# A nanobody against the arginine repressor

A phenylalanine flanked by acidic residues sits on a helix of the gammaproteobacterial arginine repressor, at the centre of the site this nanobody covers. All structures and binding outcomes here are predicted, and none is measured.

Target sequence: MTQAKLLAAFKALLKEERYGSQGEIVEALKQQGFSNVSQSKVSRMLSKHGAVRTRNAKQEMVYCLPAEISVPSAKAPLNQLVLDIQHNDVMVIIRTSPGAAQLIARLLDSVGKKEGVLGTIAGDDTIFIAPLKVSEIDFTLEKVKSLFEAHSVVPDNAE

Starting nanobody: QVQLQESGGGLVQAGGSLRLSCAASGNISIIRSMGWYRQAPGKEREFVAGIYKEDTYYADSVKGRFTISRDNAKNTVYLQMNSLKPEDTAVYYCAAFLRGSIESYWGQGTQVTVSS

Predicted structure:
């Protein structure tokens, strides 16, 4: 019960799009009466619920939750968190919105060696993906890209 | 810059064979690798087979039944599909991946239907 109230308060704070650091989120939760919340708990909640950093209307980098996909509306799929994807014939590099790398890396962990991902390392805004074999890097990259397109894979180059 | 044209799809009985072809044209000198993908109704597009230089790659579901090959003189990639199953029914797409770019090029797709 208390954890459900904490989660609800946490999600409400992120919807405000005003908090740019985990310390700010901790302090805001404490002011709402959650005196036992720690930065490590906030960090885990950010990761677990897919929180990302983005620019708000004032151009400040703040934490937010990705929009939920609704039918038939286009919810904010993971591709809105990805700023750039490149490779150098050896590794795939993904640049993300600040704070989003851990969420995306967790999704990529589910891809596994069967789909050509040997492993990943994620920081705050950057993910390195090692392909299982460098010669299959294109196929690994294509699988990675498909995860960000919400699976309505289009003839997106048709236009 | 790169155009891909698939051919060879059709209707076939379970256990049968088909050979798909993908002819590449345009600025083909920048193609690094090519592959086949498929999409059944209501499902995500999935990887089937890929080729890079002499290396070939296959999805587990098609290993031992499908063979990808390339004719560099014709700039054409083939997918030989043997021992076909109803589960192989899908639109098959050819893809080309370019040097120095994350862009990919796709054909219009060719329908493969395997009846039981």
């Amino acid at each position: 019960m208390t954890q459900a109230k904490l989660l609800a308060a946490f999600k409400a704070l992120l919807k405000e799009e005003r908090y740019g650091s985990q310390g700010e989120i901790v302090e805001a939760l404490k002011q709402q009466g959650f005196s036992n919340v720690s930065q490590s708990k906030v960090s885990r909640m950010l990761s677990k619920h897919g929180a990302v950093r983005t620019r708000n209307a004032k151009q400040e980098m703040v934490y937010c939750l990705p929009a939920e996909i609704s039918v038939p509306s286009a919810k904010a799929p993971l591709n809105q968190l990805v700023l750039d994807i490149q490779h150098n014939d050896v590794m795939v590099i993904i640049r993300t919105s600040p704070g989003a790398a851990q969420l995306i890396a967790r999704l990529l962990d589910s891809v596994g060696k069967k789909e050509g991902v040997l492993g990943t390392i994620a920081g705050d805004d950057t993910i390195f993906i090692a392909p299982l074999k460098v010669s299959e890097i294109d196929f690994t990259l294509e699988k990675v890209k498909s995860l960000f397109e919400a699976h309505s894979v289009v003839p997106d180059n048709a236009e | 810059q790169v155009q891909l044209q698939e051919s060879g799809g059709g209707l076939v009985q379970a256990g049968g064979s088909l050979r798909l072809s993908c002819a590449a044209s345009g600025n083909i000198s920048i193609i690094r690798s090519m592959g086949w993908y498929r999409q059944a109704p209501g499902k995500e597009r999935e990887f089937v087979a890929g080729i890079y230089k002499e290396d070939t790659y296959y999805a587990d579901s098609v290993k031992g039944r499908f063979t990808i090959s390339r004719d560099n003189a014709k700039n054409t990639v083939y997918l030989q599909m043997n021992s076909l199953k109803p589960e192989d029914t899908a639109v098959y797409y050819c893809a080309a991946f370019l040097r120095g770019s994350i862009e990919s090029y796709w054909g219009q797709g060719t329908q493969v239907t395997v009846s039981s």

Numbering is sequential along each chain, not by an antibody scheme. The target's Phe139 shares its helix with Asp138 and Glu142, just after a loop bearing Ser135 and Glu136. Each step mutates the running best. Mutated residues are always the binder's, and the partners they touch are the target's.

## The helix face and its rim

Step 1 is R32N/F97N. In CDR1, Arg32 hydrogen-bonds to the target's His87 and forms salt bridges with Asp89 and Asp138; in CDR3, Phe97 rests against Asp138, Phe139 and Glu142. The model output is impaired binding, so the starting design stays. The variant has no reliable placement, possibly through loss of the charge pairing, the ring or both.

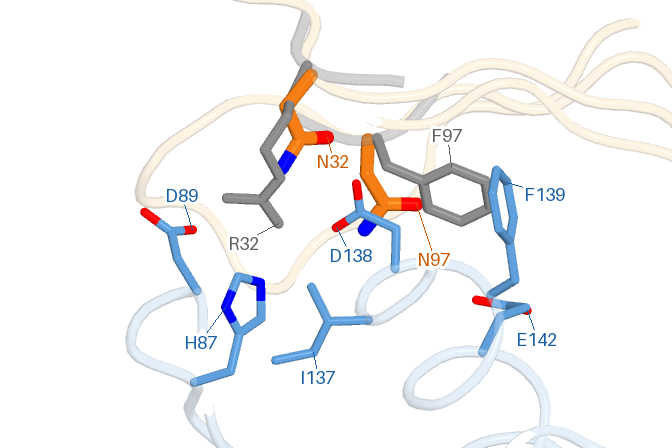
R32N/F97N overlaid on the earlier pose, with old side chains gray, new ones orange and target residues, including Asp89, Asp138 and Phe139, blue. Here and below, any dashes link polar atoms that lie close in one sampled model; the text goes by what most predictions agree on, which may be fewer bonds.

Step 2 is S33F/G50S. Ser33 in CDR1 hydrogen-bonds to Asp138 and lies against it and Phe139, which Gly50 in CDR2 just grazes. Bearing these mutations, the binder is predicted to bind less strongly, and both are dropped. No dependable pose emerges; added bulk may crowd the helix.

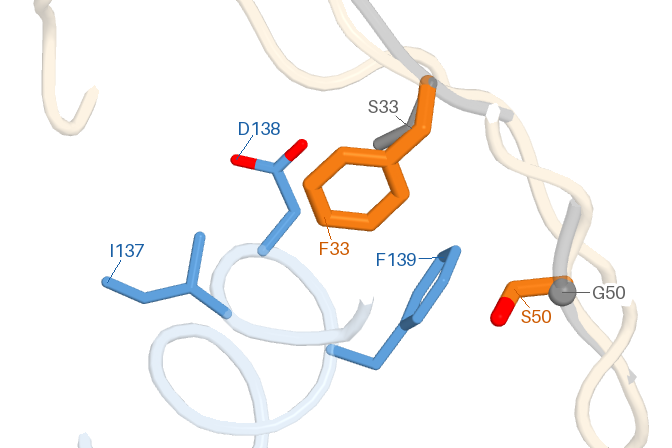
S33F/G50S on the earlier pose, beside target Ile137, Asp138 and Phe139.

Step 3, E103S, replaces a CDR3 glutamate with no steady target contact. Here the mutation raises predicted binding and joins the running best. Ser103 only brushes Ala158, but the binder's framework gains salt bridges from Glu44 to Lys75 and from Arg45 to Glu149. Arg45 also meets Pro155, while binder Asp55 loses its hydrogen bond to Ser135. Shedding an unpaired negative charge plausibly eases the approach to an acidic surface.

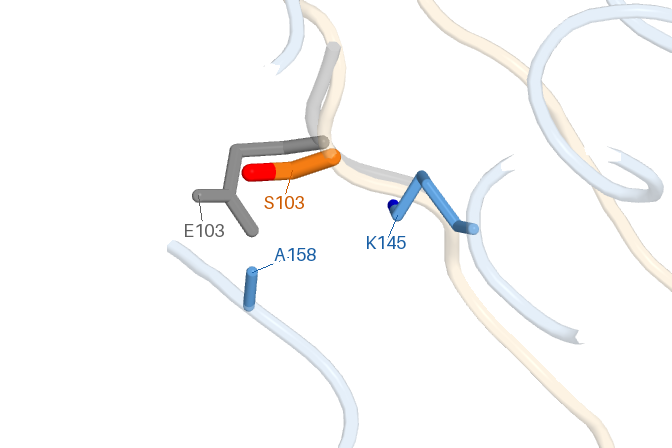
E103S with target Lys145 and Ala158.

Step 4 is G35S/S104R. Gly35 in CDR1 grazes Phe139, and Ser104 in CDR3 lightly touches Glu142, Lys145, Asn157 and Ala158. Set against the running best, the variant is a far weaker binder in the model and is discarded. It cannot be placed with confidence, perhaps because one or both sites lack room.

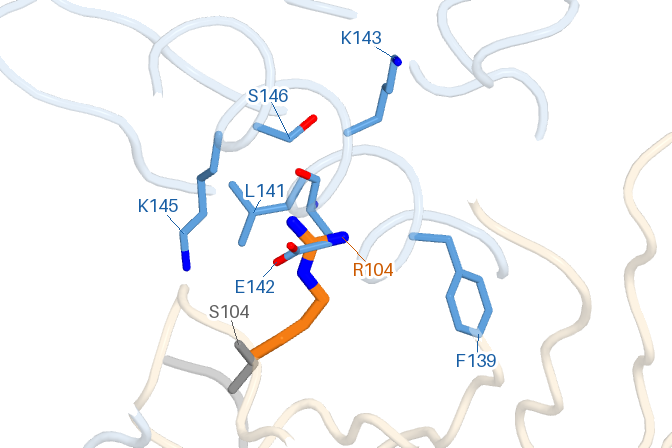
S104R on the earlier pose, near target Glu142 and Lys145.

Step 5 is Y57S/F97H. Tyr57 in CDR2 hydrogen-bonds to Ser135 and lies across it, Glu136 and Phe139; Phe97 covers Asp138, Phe139 and Glu142. Checked in silico, the pair looks like an upgrade and is carried forward. Ser57 hydrogen-bonds to Glu136 and still meets Phe139, and His97 keeps the old ring's partners. Binder Asp55 settles against Ser135, while binder Tyr93 and Trp106 leave Val154. Smaller polar groups may suit these acidic surroundings, though neither mutation can be credited alone.

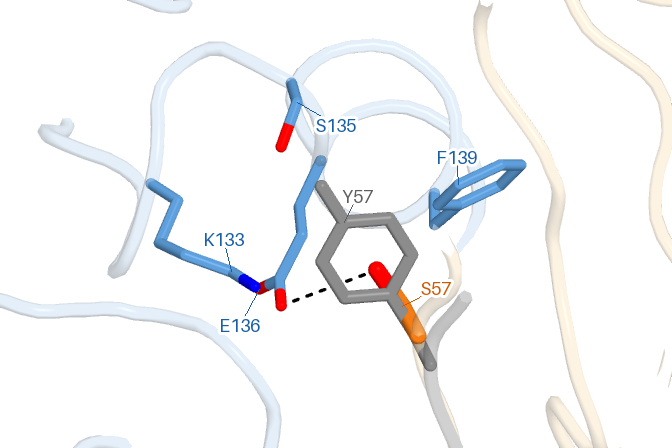
Y57S with target Ser135, Glu136 and Phe139.

## CDR contacts around the helix

Step 6 is G50W/D55H, both in CDR2. Gly50 scarcely reaches Phe139, and Asp55 leans on Ser135. Carrying the pair, the binder is greatly impaired in predicted binding, so the running best stands. There is no trustworthy pose, but tryptophan may well overfill the space beside Phe139.

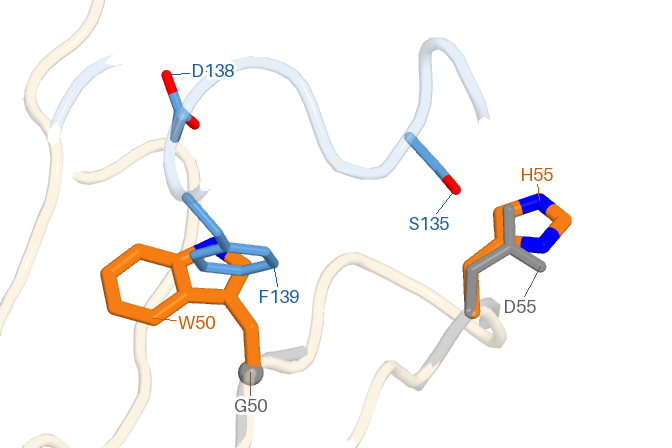
G50W/D55H on the earlier pose, with target Ser135, Asp138 and Phe139.

Step 7, S101T, changes a CDR3 serine in faint contact with His87. The model reports essentially unaltered binding, and the mutation is not adopted. Thr101 touches His87 just as faintly, so the extra methyl group seems to find little to do.

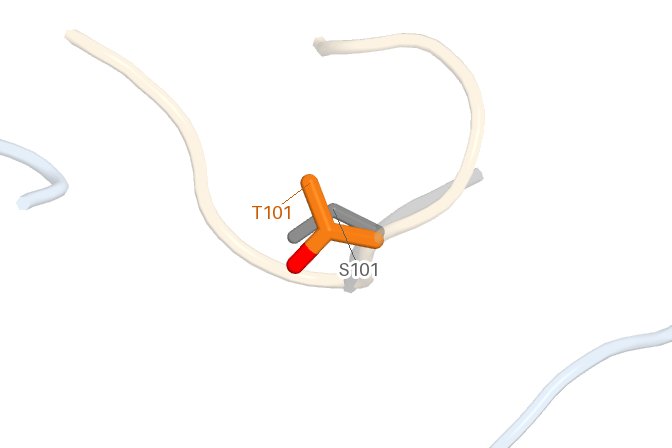
S101T, with no target residue close enough to draw.

Step 8 is S33N/H97W. Ser33 hydrogen-bonds to Asp138 and abuts Phe139; His97 spans Asp138, Phe139 and Glu142. With these substitutions, the binder is expected to bind less strongly, and neither is kept. Both new residues retain those contacts and add hydrogen bonds, Asn33 to the Ser135 backbone and Trp97 to Glu142. However, Glu142 loses its salt bridge with binder Arg45 and its packing with binder Trp106. The larger side chains may displace more useful contacts than they add.

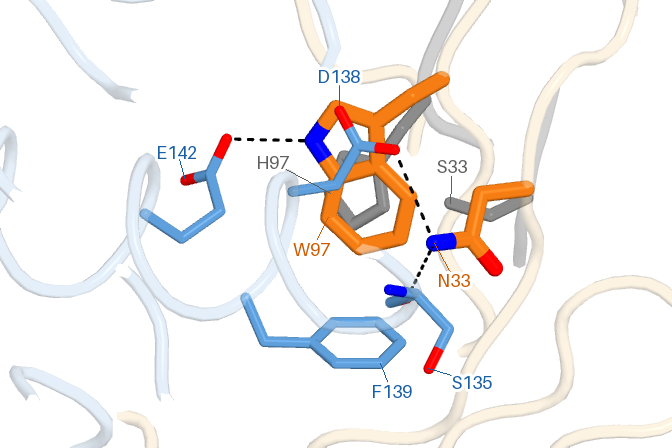
S33N/H97W with target Ser135, Asp138, Phe139 and Glu142.

Step 9 is D55Y/I102F. Asp55 rests on Ser135, while Ile102 in CDR3 nestles against Ile85, Gln86 and Leu141, its backbone hydrogen-bonded to Lys145. Here the pair lowers computed binding and is set aside. Tyr55 still meets Ser135, and Phe102 trades Ile85 for His87 while keeping the other contacts. These small shifts do not clearly explain the decline.

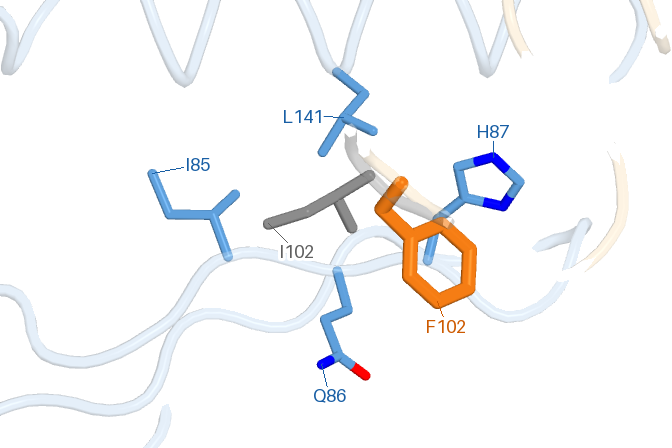
I102F with target Ile85, Gln86, His87 and Leu141.

Step 10 is S57R/S101Q. Ser57 hydrogen-bonds to Glu136 and touches Phe139; Ser101 skims His87. Compared with the running best, this variant is modelled as a much weaker binder and is dropped. No convincing pose forms. Either longer side chain could be responsible, and this step cannot separate them.

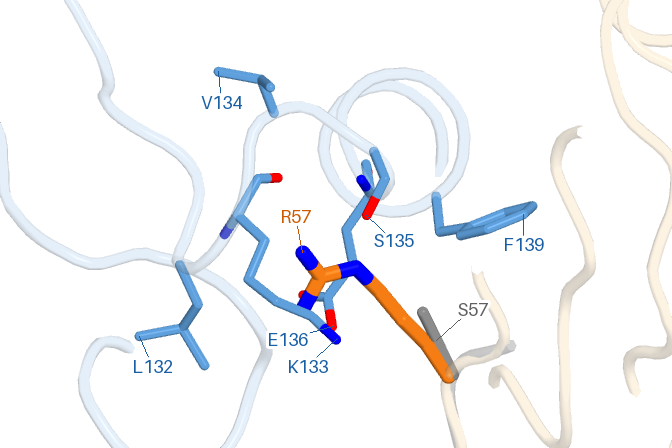
S57R on the earlier pose, near target Ser135, Glu136 and Phe139.

Step 11 is S104N, at a serine joined to Ala158 by a backbone-to-backbone hydrogen bond. In silico, this looks like a large downgrade, and serine stays. The single mutation is enough to leave the complex without a reliable pose. Together with the arginine variant of step 4, it suggests that position 104 has room only for something small.

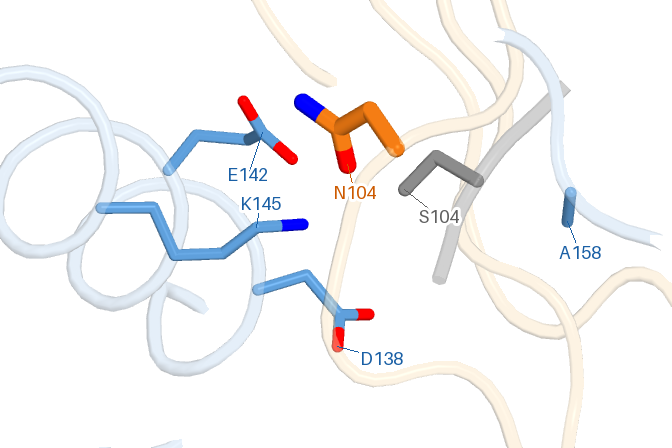
S104N on the earlier pose, with target Glu142, Lys145 and Ala158.

Step 12 is S33E/Y105V. Ser33 hydrogen-bonds to Asp138 and contacts Phe139, while Tyr105 in CDR3 lies along Asn157 and Ala158. Carrying both mutations, the binder is predicted to be severely impaired relative to the running best, which stands. Its placement is uncertain. Glutamate beside Asp138 would probably be repelled, and valine may not reach the target's tail.

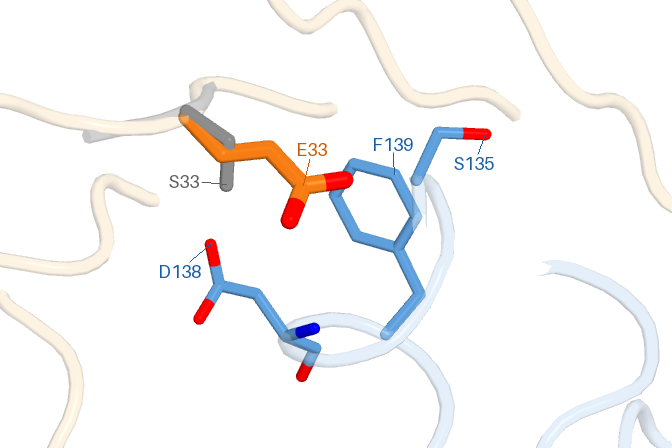
S33E on the earlier pose, beside target Ser135, Asp138 and Phe139.

## The Ser135–Glu136 loop and the adjoining helix

Step 13 is D55G/S101T. Asp55 sits against Ser135, and Ser101 brushes His87. The model output is improved binding, making this the running best. Gly55 has no steady contact, and Thr101 remains marginal. Elsewhere, binder Tyr52 gains a hydrogen bond to Glu136, and binder Glu44 and Phe47 pack against Lys75 and Lys143 respectively, although binder Ile102 loses its backbone bond to Lys145. Since S101T alone is neutral, D55G is the likelier cause, perhaps by removing a negative charge near Glu136 or letting CDR2 relax.

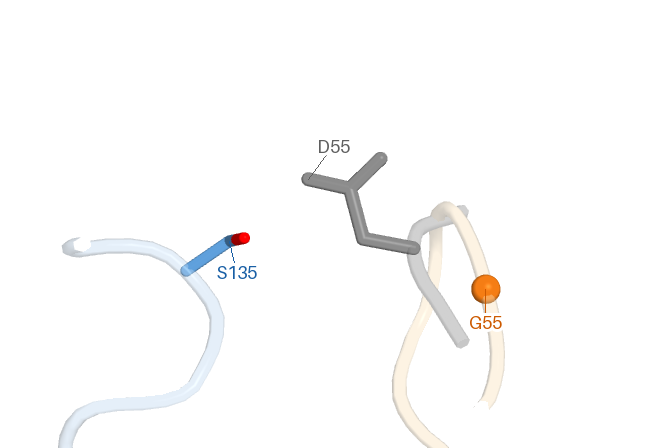
D55G with target Ser135.

Step 14 is Y52A/H97V. Tyr52 in CDR2 covers Ser135, Glu136 and Phe139 and hydrogen-bonds to Glu136; His97 meets Asp138, Phe139 and Glu142. Bearing this pair, the binder is predicted to bind far less strongly, so both rings stay. No credible pose remains, plausibly because Phe139 loses aromatic neighbours from both CDR2 and CDR3.

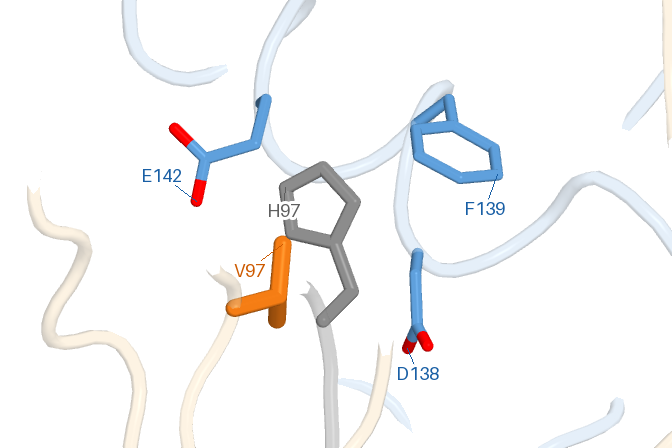
H97V with target Asp138, Phe139 and Glu142.

Step 15 is R32T/Y52S. Arg32 engages His87, Asp89 and Asp138, while Tyr52 holds Ser135, Glu136 and Phe139. Here the mutations sharply lower modelled binding and are rejected. The variant finds no secure position. Short hydroxyl side chains probably cannot replace the arginine's charge or the tyrosine's broad surface, though each loss's share is unknown.

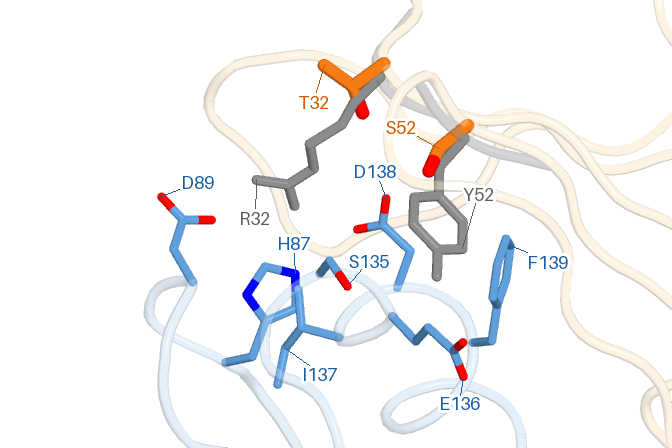
R32T/Y52S on the earlier pose, with target His87, Asp89, Glu136, Asp138 and Phe139.

Step 16 is G35F/S104N. Gly35 just reaches Phe139, and Ser104 now grazes Glu142 and Asn157. Set against the running best, the variant is a far weaker predicted binder and is not kept. Its pose is unresolved. S104N alone is similarly damaging in step 11, so little can be inferred about phenylalanine at position 35.

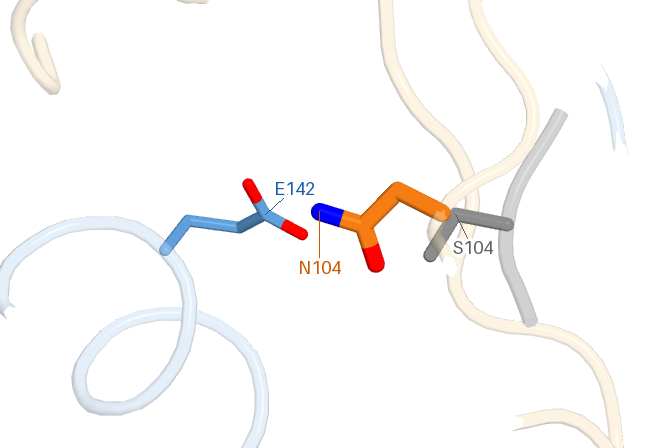
S104N on the earlier pose, beside target Glu142.

Step 17 is S57R alone, replacing the serine that hydrogen-bonds to Glu136 and lies against it and Phe139. Checked computationally, it looks like a major downgrade, and serine is retained. Yet Arg57 keeps the packing, forms a salt bridge with Glu136 and hydrogen-bonds to the Lys114 backbone. Binder Ser104 gains a hydrogen bond to Glu142, while binder Phe47 leaves Lys143. The contacts do not account for so large a drop; confining a long, flexible side chain may be part of the cost.

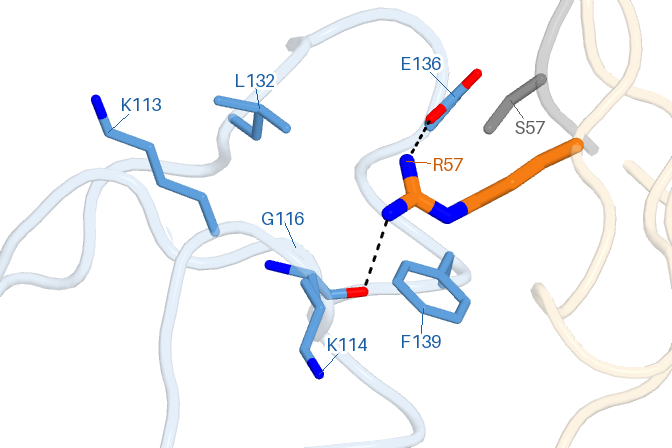
S57R with target Lys114, Glu136 and Phe139.

Step 18 is G35W/Y52Q. Gly35 lies at the fringe of Phe139, and Tyr52 spans Ser135, Glu136 and Phe139, hydrogen-bonding to Glu136. Carrying these mutations, the binder is heavily impaired in computed binding, and the running best holds. The model cannot place it reliably. Crowding at position 35, loss of the ring at 52, or both could be responsible.

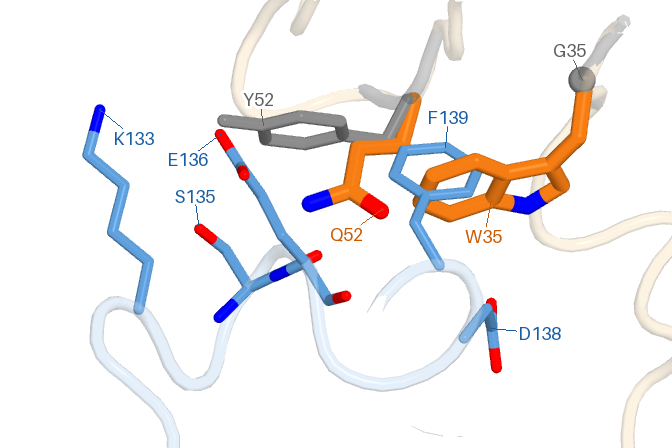
G35W/Y52Q on the earlier pose, with target Ser135, Glu136 and Phe139.

## The whole interface

The overall best design carries D55G/Y57S/F97H/S101T/E103S. It is predicted to bind far better than the start, and its modelled interface is moderately confident.

Final sequence: QVQLQESGGGLVQAGGSLRLSCAASGNISIIRSMGWYRQAPGKEREFVAGIYKEGTSYADSVKGRFTISRDNAKNTVYLQMNSLKPEDTAVYYCAAHLRGTISSYWGQGTQVTVSS

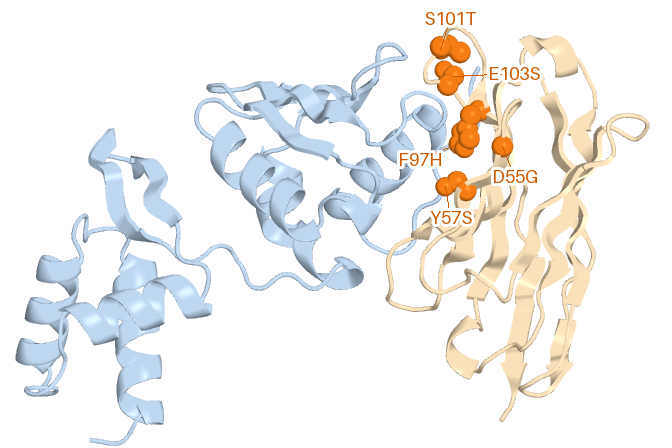
The final complex, with the target pale blue, the binder pale orange and side chains that differ from the start as orange spheres.

The predictions favor a binder that surrounds the target's Phe139 with rings, here Phe47, Tyr52 and His97, and gives the nearby acids polar partners. Binder Arg32 pairs with Asp89 and Asp138, while compact serines at 33 and 57 hydrogen-bond to Asp138 and Glu136 respectively. Binder Ile102 supplies aliphatic packing against Leu141 and the neighbouring strand. The framework contributes too: its Tyr37, Arg45 and Trp106 gather around Glu142, with further salt bridges from Arg45 to Glu149 and from Glu44 to Lys75.

The predictions also favor small, uncharged residues in place of unpaired acids at binder positions 55 and 103. They most clearly disfavor arginine at 57, despite its salt bridge, and asparagine at 104. Less certainly, because those mutations come in pairs, they argue against enlarging the binder's Ser33, Gly35 or Gly50, and against giving up the charge at 32 or the rings at 52 and 97.